A binder for this universal stress protein from Halorientalis faces a mixed surface: a β-strand edge with backbone hydrogen bonds to satisfy, a nonpolar patch beside it, and charges of both signs around the rim. Every structure and outcome here is a computed prediction, and none comes from an experiment.

Target: MVFLVPYDGSELSKAALERATDFASDEEIIALTVIPSGRHYAEMKGWTDETVAADDVQSRLEAEVADIAPQATFEVVRTESRPPSAKIAKIIRRKAIAHDASVVFLGSAHAGRRTSPVSSIGPGVVSDESYDVYLARTRN

Starting minibinder, 65 residues: QFFQFIFQLIFEDNKLKLVVILKVGEGEEEEEEEEAVEVEEVDNEEAAKRVFRRLLRRVRRLRAQ

Modelled complex:
Amino acid sequence: MVFLVPYDGSELSKAALERATDFASDEEIIALTVIPSGRHYAEMKGWTDETVAADDVQSRLEAEVADIAPQATFEVVRTESRPPSAKIAKIIRRKAIAHDASVVFLGSAHAGRRTSPVSSIGPGVVSDESYDVYLARTRN
Amino acid sequence: QFFQFIFQLIFEDNKLKLVVILKVGEGEEEEEEEEAVEVEEVDNEEAAKRVFRRLLRRVRRLRAQ
């Protein structure tokens, strides 16, 4: 069985990855990172700095994932330079279905009794009934 | 008929709580979708994991029918 964790280096995605490691027993954890081409998206996300160029972003994110969840499988999907959030959500849904994921772990700032994730991709991912969803809070 | 659980583990009122939302609907008639919210206090994360596992097994049985 598979837990799928979309990962983009944000505090929300780190919380989701941590929860997936906490809740997994024999499930495979797949950390899925969507990397748009070019440098605009990577700079916007803070994946780059003076020492990490766009070509090194995948290795940086992979190292972050390994630090948080050493058991997780790191998977990358590359896409165009300025993807709309709906396309990123669609990529995540398709990967969840392809892996037969039982649960997708997403970060959410609205952790009360409401289930609406705050991220631009969360609503699109939650709307698919093929899998269950875990909404993870950041640690505060 | 479809079933979806949405899980959150929260700390509220100095207690650890597993919030579970069950969405239930009928595929051909989607004009009414039901959501039920269940809040279970758990003593620790291990208790939360047991509830989570129990509910995942139940959903898999229902979907397999």

The binder's first strand pairs with target V133 and L135, while its helix lies across target F3, F23 and V103. Each mutant is built on the best design so far, and only improvements carry forward.

L9F+V51L changes a first-strand leucine that rests on target F23 and a helix valine with no steady target contact. This binder should bind less avidly than the starting design. It has no reliably modelled position on the target, so crowding by the new ring is only a guess.

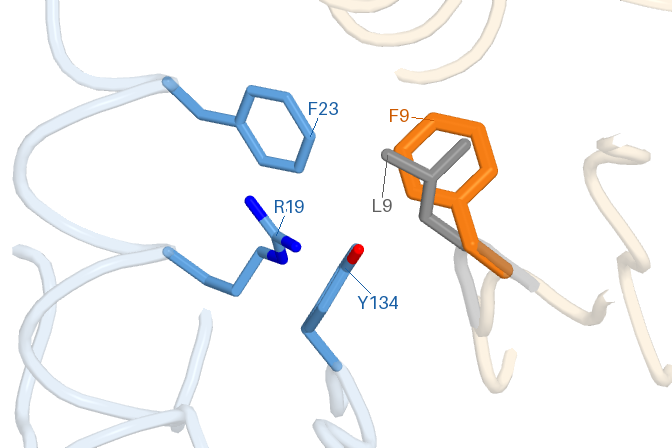
L9F beside target R19, F23 and Y134, with the old side chain gray, the new one orange and target residues blue. Here and below, any dashes link polar atoms that lie close in one sampled model; some don't hold up in repeat predictions, and the text doesn't count them.

E45K+K49L alters the helix, where E45 forms a salt bridge with target R19 and K49 touches target D22 and F23. The prediction is a regression, with no dependable complex. A lysine facing target R19 plausibly turns attraction into repulsion, though leucine also gives up K49's hydrogen bond to the target backbone.

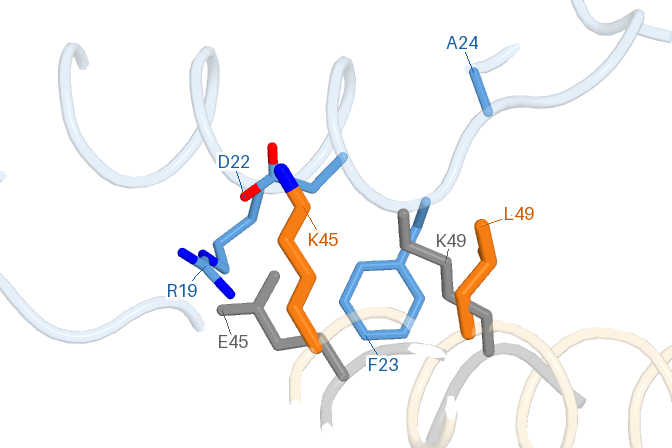
E45K+K49L laid onto the earlier pose, near target R19, D22 and F23.

F2N+F7V+I21L+R53Y replaces strand residues touching target E129, Y134 and T115, respectively, and a helix arginine paired with target E27. For predicted binding, this is a step backward. The docking is uncertain, and the cost cannot be assigned to any one mutation.

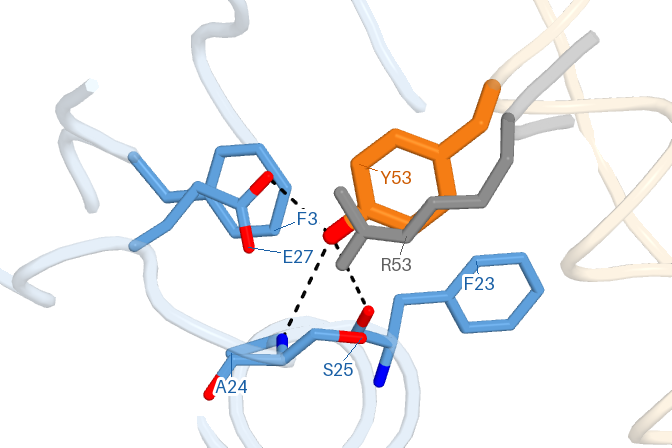
R53Y with target F23, S25 and E27.

R53Q+R60Q neutralizes two helix arginines: R53 bonds to target S25, E27 and the F23 backbone, and R60 lies against target M1. The result is a far better predicted binder, and both mutations are kept. Q53 retains the backbone bond and hydrogen-bonds to target E27, Q60 still meets target M1, and binder I10 gains contact with target R137. Glutamine may do similar work with less flexibility and less crowding of positive charge along the helix.

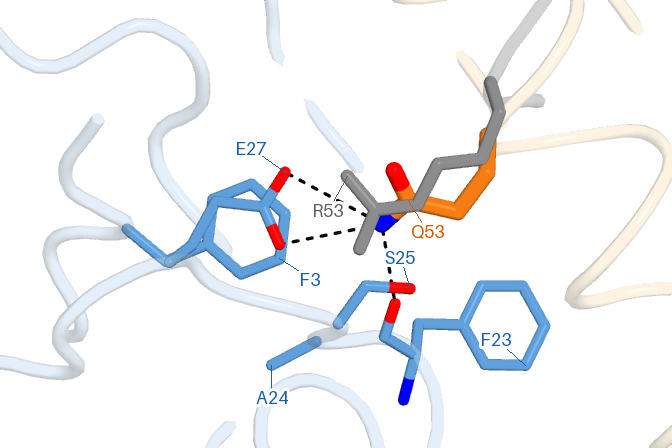
R53Q beside target F23, S25 and E27.

F7L+K49M removes a first-strand ring from target Y134 and a helix amine that now bonds to the backbone of target A24. The mutant should bind far less avidly than the best design so far. No trustworthy complex emerges, and either loss could be responsible.

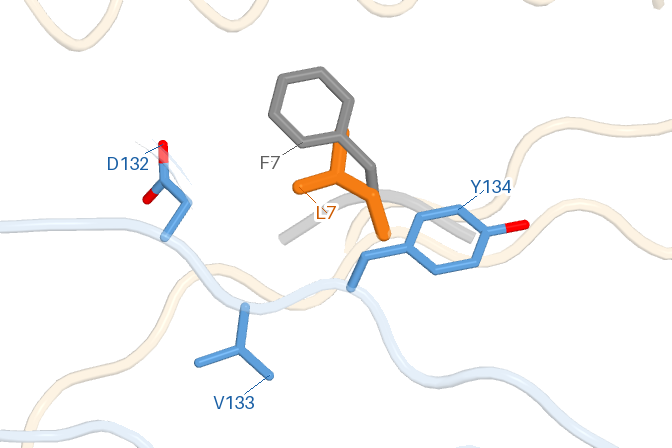
F7L against target D132, V133 and Y134.

In Q4K+L9Y+E12Q+K49D, the old Q4 bonds to the backbone of target V126, D128 and Y131, L9 grazes the target, E12 pairs with target R113, and K49 leans on target F23. This binder should bind much more weakly, and its placement is unresolved. Lysine probably cannot reproduce the bonding of the glutamine amide, and D49 would bring negative charge near target D22.

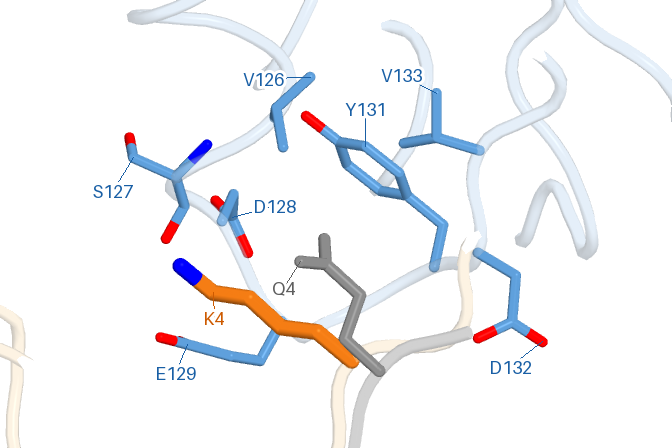
Q4K superposed on the earlier pose, among target V126, D128 and Y131.

F5E+F7Q+K17A+V59L changes the strand rings lying on target D132 and Y134, a lysine near target R113, and a helix valine that skims target D132. The computed outcome is a large regression, without a settled binding mode. Polar replacements likely sacrifice packing along the paired strand, and E5 could repel target D132.

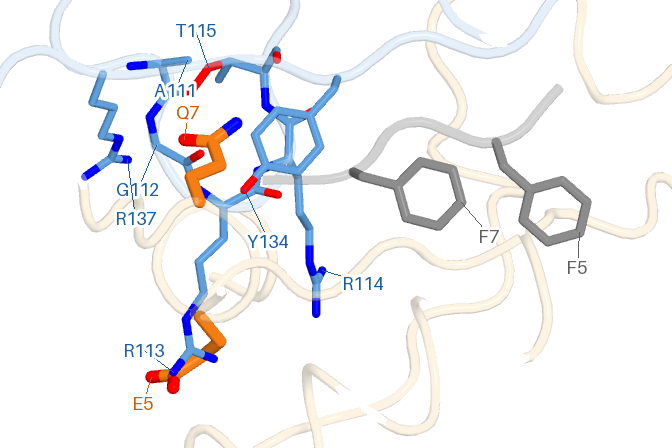
F7Q+F5E laid onto the earlier pose, with target R113, Y134 and R137.

V19I+Q53R enlarges a second-strand valine just within reach of target R113 and restores arginine where Q53 bonds to target F23 and E27. In predicted binding, it is a step back. Yet I19 now packs against target R113, and R53 regains its salt bridge with target E27. The contacts do not explain the loss, but they show that adding a salt bridge need not improve a design.

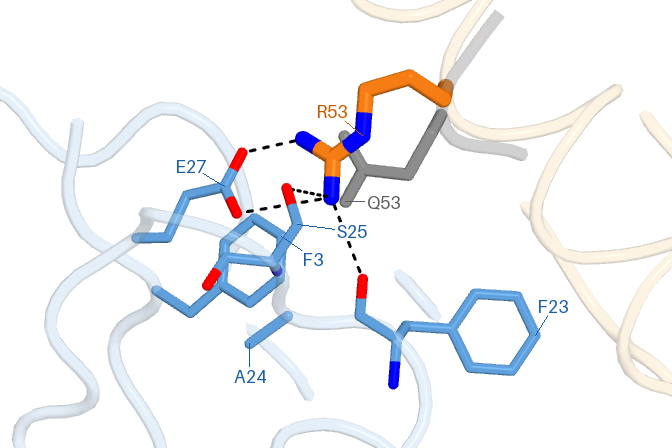
Q53R near target F23, S25 and E27.

K17R+F52K changes the second-strand lysine near target R113 and the helix ring nestled among target F3, F23, F105 and Y134. This makes a far worse predicted binder, with no credible docking. The likeliest cause is the cost of placing a charge in a nonpolar pocket.

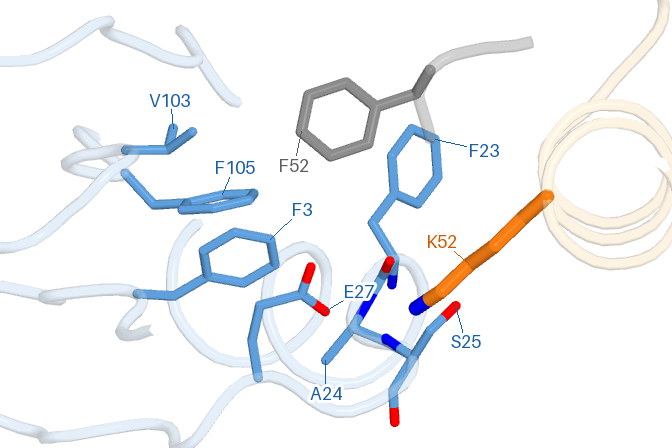
F52K overlaid on the earlier pose, facing target F3, F23 and F105.

I6T+E45W alters a first-strand contact with target L135 and the helix salt bridge to target R19. The mutant should bind less avidly than the best design so far. T6 still touches target L135 and W45 lies on target R19 and F23, but binder E12 also loses its salt bridge with target R113. The added packing apparently fails to repay the losses.

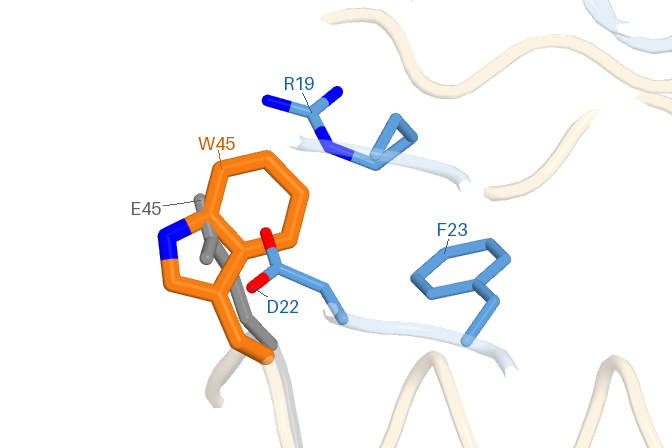
E45W with target R19, D22 and F23.

F5I+E35K+Q53E+R63K changes F5 and R63, both touching target D132, along with Q53 beside target E27 and the noncontacting E35. This binder should hold the target less tightly. I5 preserves the strand pairing, but E53 bonds only to target S25, and K63 scarcely reaches target D132. The lost salt bridge and repulsion from target E27 may both contribute.

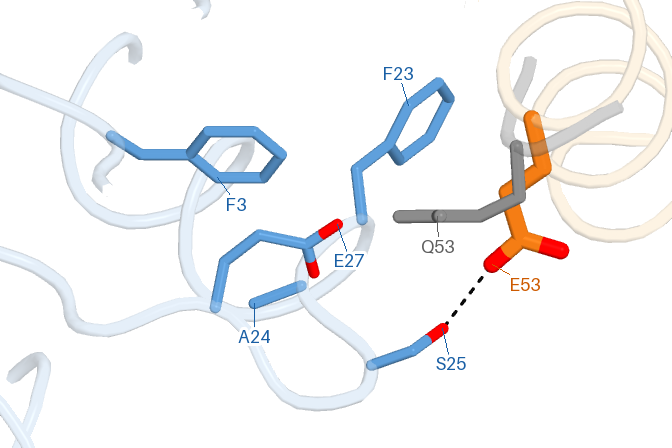
Q53E beside target F23, S25 and E27.

F5Y+F52L modifies the strand ring on target D132 and the helix ring in the target's aromatic pocket. The prediction is a severe regression, and the complex is poorly defined. Leucine may be too small to fill the pocket, although the new hydroxyl on Y5 could also matter.

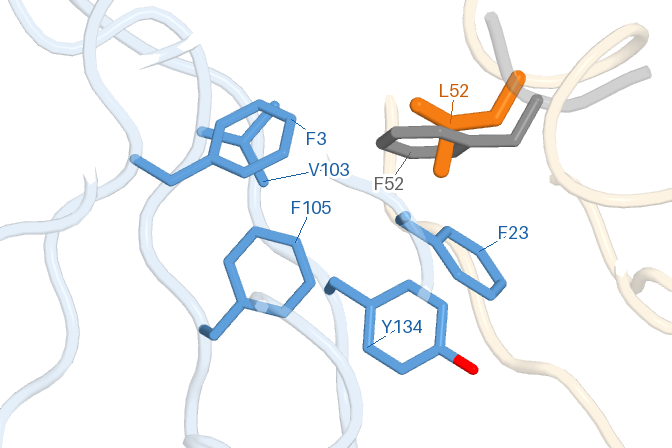
F52L among target F3, F23, F105 and Y134.

F5N+F7A+F52Y+L56A changes those same two rings, plus F7 on target Y134 and helix residue L56 on target F3 and V103. Modelled binding takes a large step backward, with no reliable arrangement of the pair. Three side chains shrink and a hydroxyl is aimed at the pocket, which probably undermines the nonpolar core of the interface.

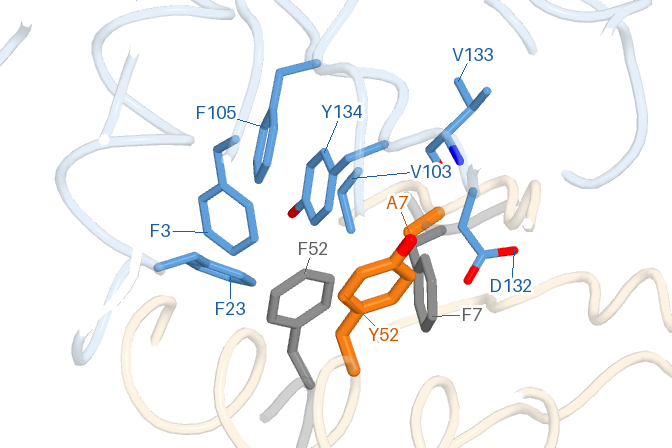
F52Y+F7A laid onto the earlier pose, with target F3, F23 and Y134.

F2S+F7Y+Q53I+R63Q replaces residues touching target E129, Y134, E27 and D132, respectively. The result is a worse predicted binder. S2 hydrogen-bonds to target E129 and Y7 to target D132, but I53 only brushes the surface and Q63 loses steady contact. The new strand bonds seem not to compensate for those lost from the helix.

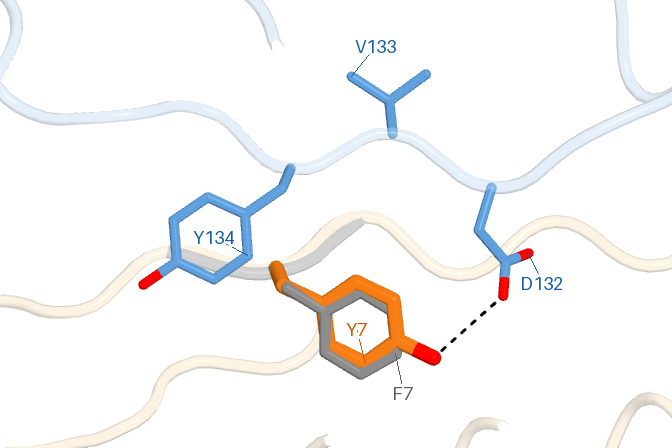
F7Y alongside target D132, V133 and Y134.

F2W+F7W+G27K+L56F enlarges the strand rings on target E129 and Y134, a loop glycine without target contact, and the helix leucine on target F3 and V103. The mutant should bind more avidly than the best design so far, and all four mutations carry forward. Both tryptophans keep their predecessors' contacts, and F56 additionally reaches target E27 and S102. Broader aromatic packing may outweigh losses elsewhere, including binder E12's salt bridge, though no single mutation can take the credit.

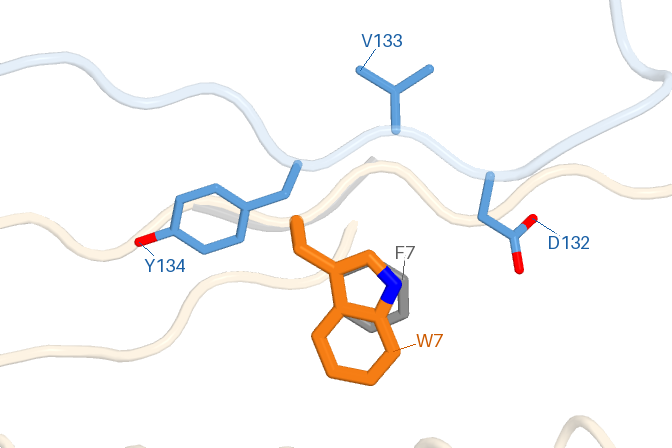
F7W against target D132, V133 and Y134.

Q4E+E45Y changes the glutamine bonded to the backbone of target V126, D128 and Y131, and the acid paired with target R19. This binder should bind far less avidly, and it cannot be placed with confidence. Glutamate cannot donate hydrogen bonds to backbone carbonyls and would sit near target D128 and E129, while tyrosine forfeits the salt bridge. Either could account for the drop.

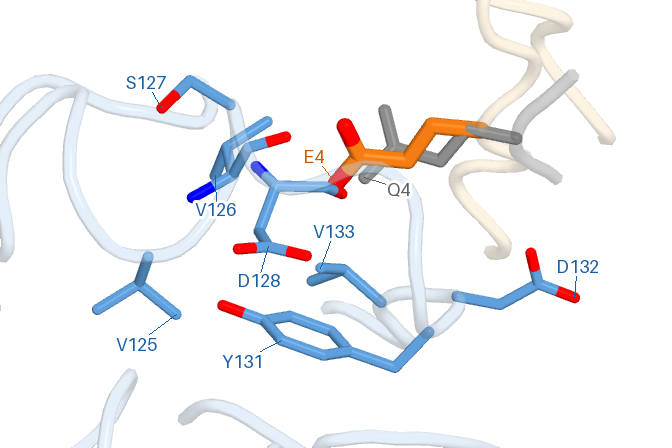
Q4E superposed on the earlier pose, near target V126, D128 and Y131.

A36V+E45D enlarges a third-strand alanine with no steady target contact and shortens the acid facing target R19. The prediction is an improvement, and both mutations stay. D45 keeps the salt bridge, V36 grazes target R114, and binder A48 now meets target F23. The shorter acid may let the helix settle closer, but its effect is not separated from valine's.

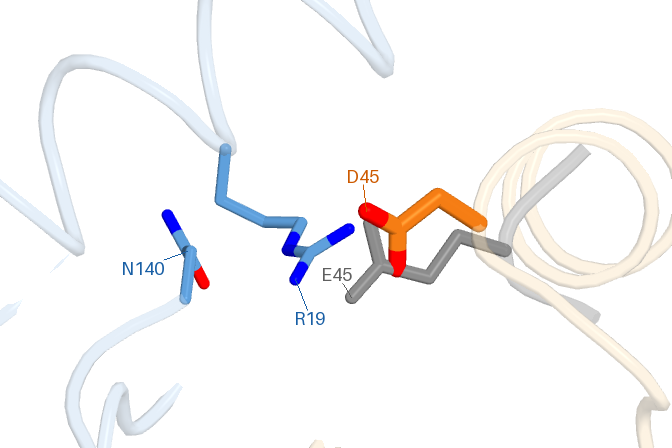
E45D with target R19 and N140.

The best design overall carries F2W+F7W+G27K+A36V+E45D+R53Q+L56F+R60Q. Its interface is confidently modelled, and it is predicted to bind far better than the start.

Final sequence: QWFQFIWQLIFEDNKLKLVVILKVGEKEEEEEEEEVVEVEEVDNDEAAKRVFQRLFRRVQRLRAQ

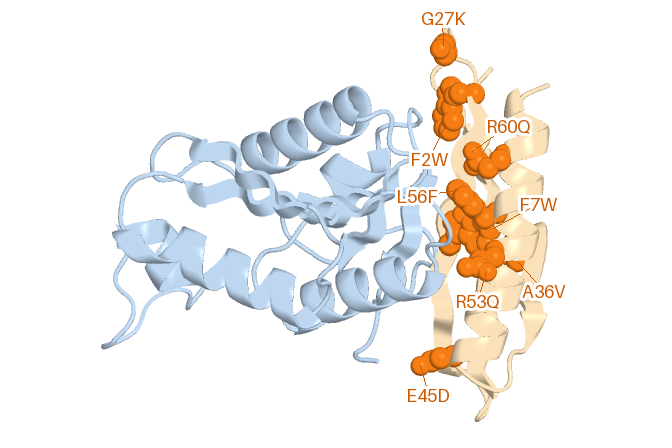
The final complex, with the target pale blue, the binder pale orange and side chains that differ from the start as orange spheres.

The predictions favor a binder whose first strand pairs with target V133 and L135, with an amide at Q4 to bond to the target backbone and aromatic rings at F5 and W7 over target D132 and Y134. On the helix, they favor F52 and F56 covering the patch formed by target F3, F23 and V103. Around that core, they prefer an acid at binder position 45 for target R19, K49 against target D22 and F23, neutral glutamines at 53 and 60, and R63 reaching target D132.

Because the mutations come in groups, these individual preferences are inferences. Predicted binding falls in designs that put a charge at binder position 4, replace the ring at 5 or 7 with a nonaromatic side chain, make 52 smaller or more polar, or give up the salt bridges at 45 and 63.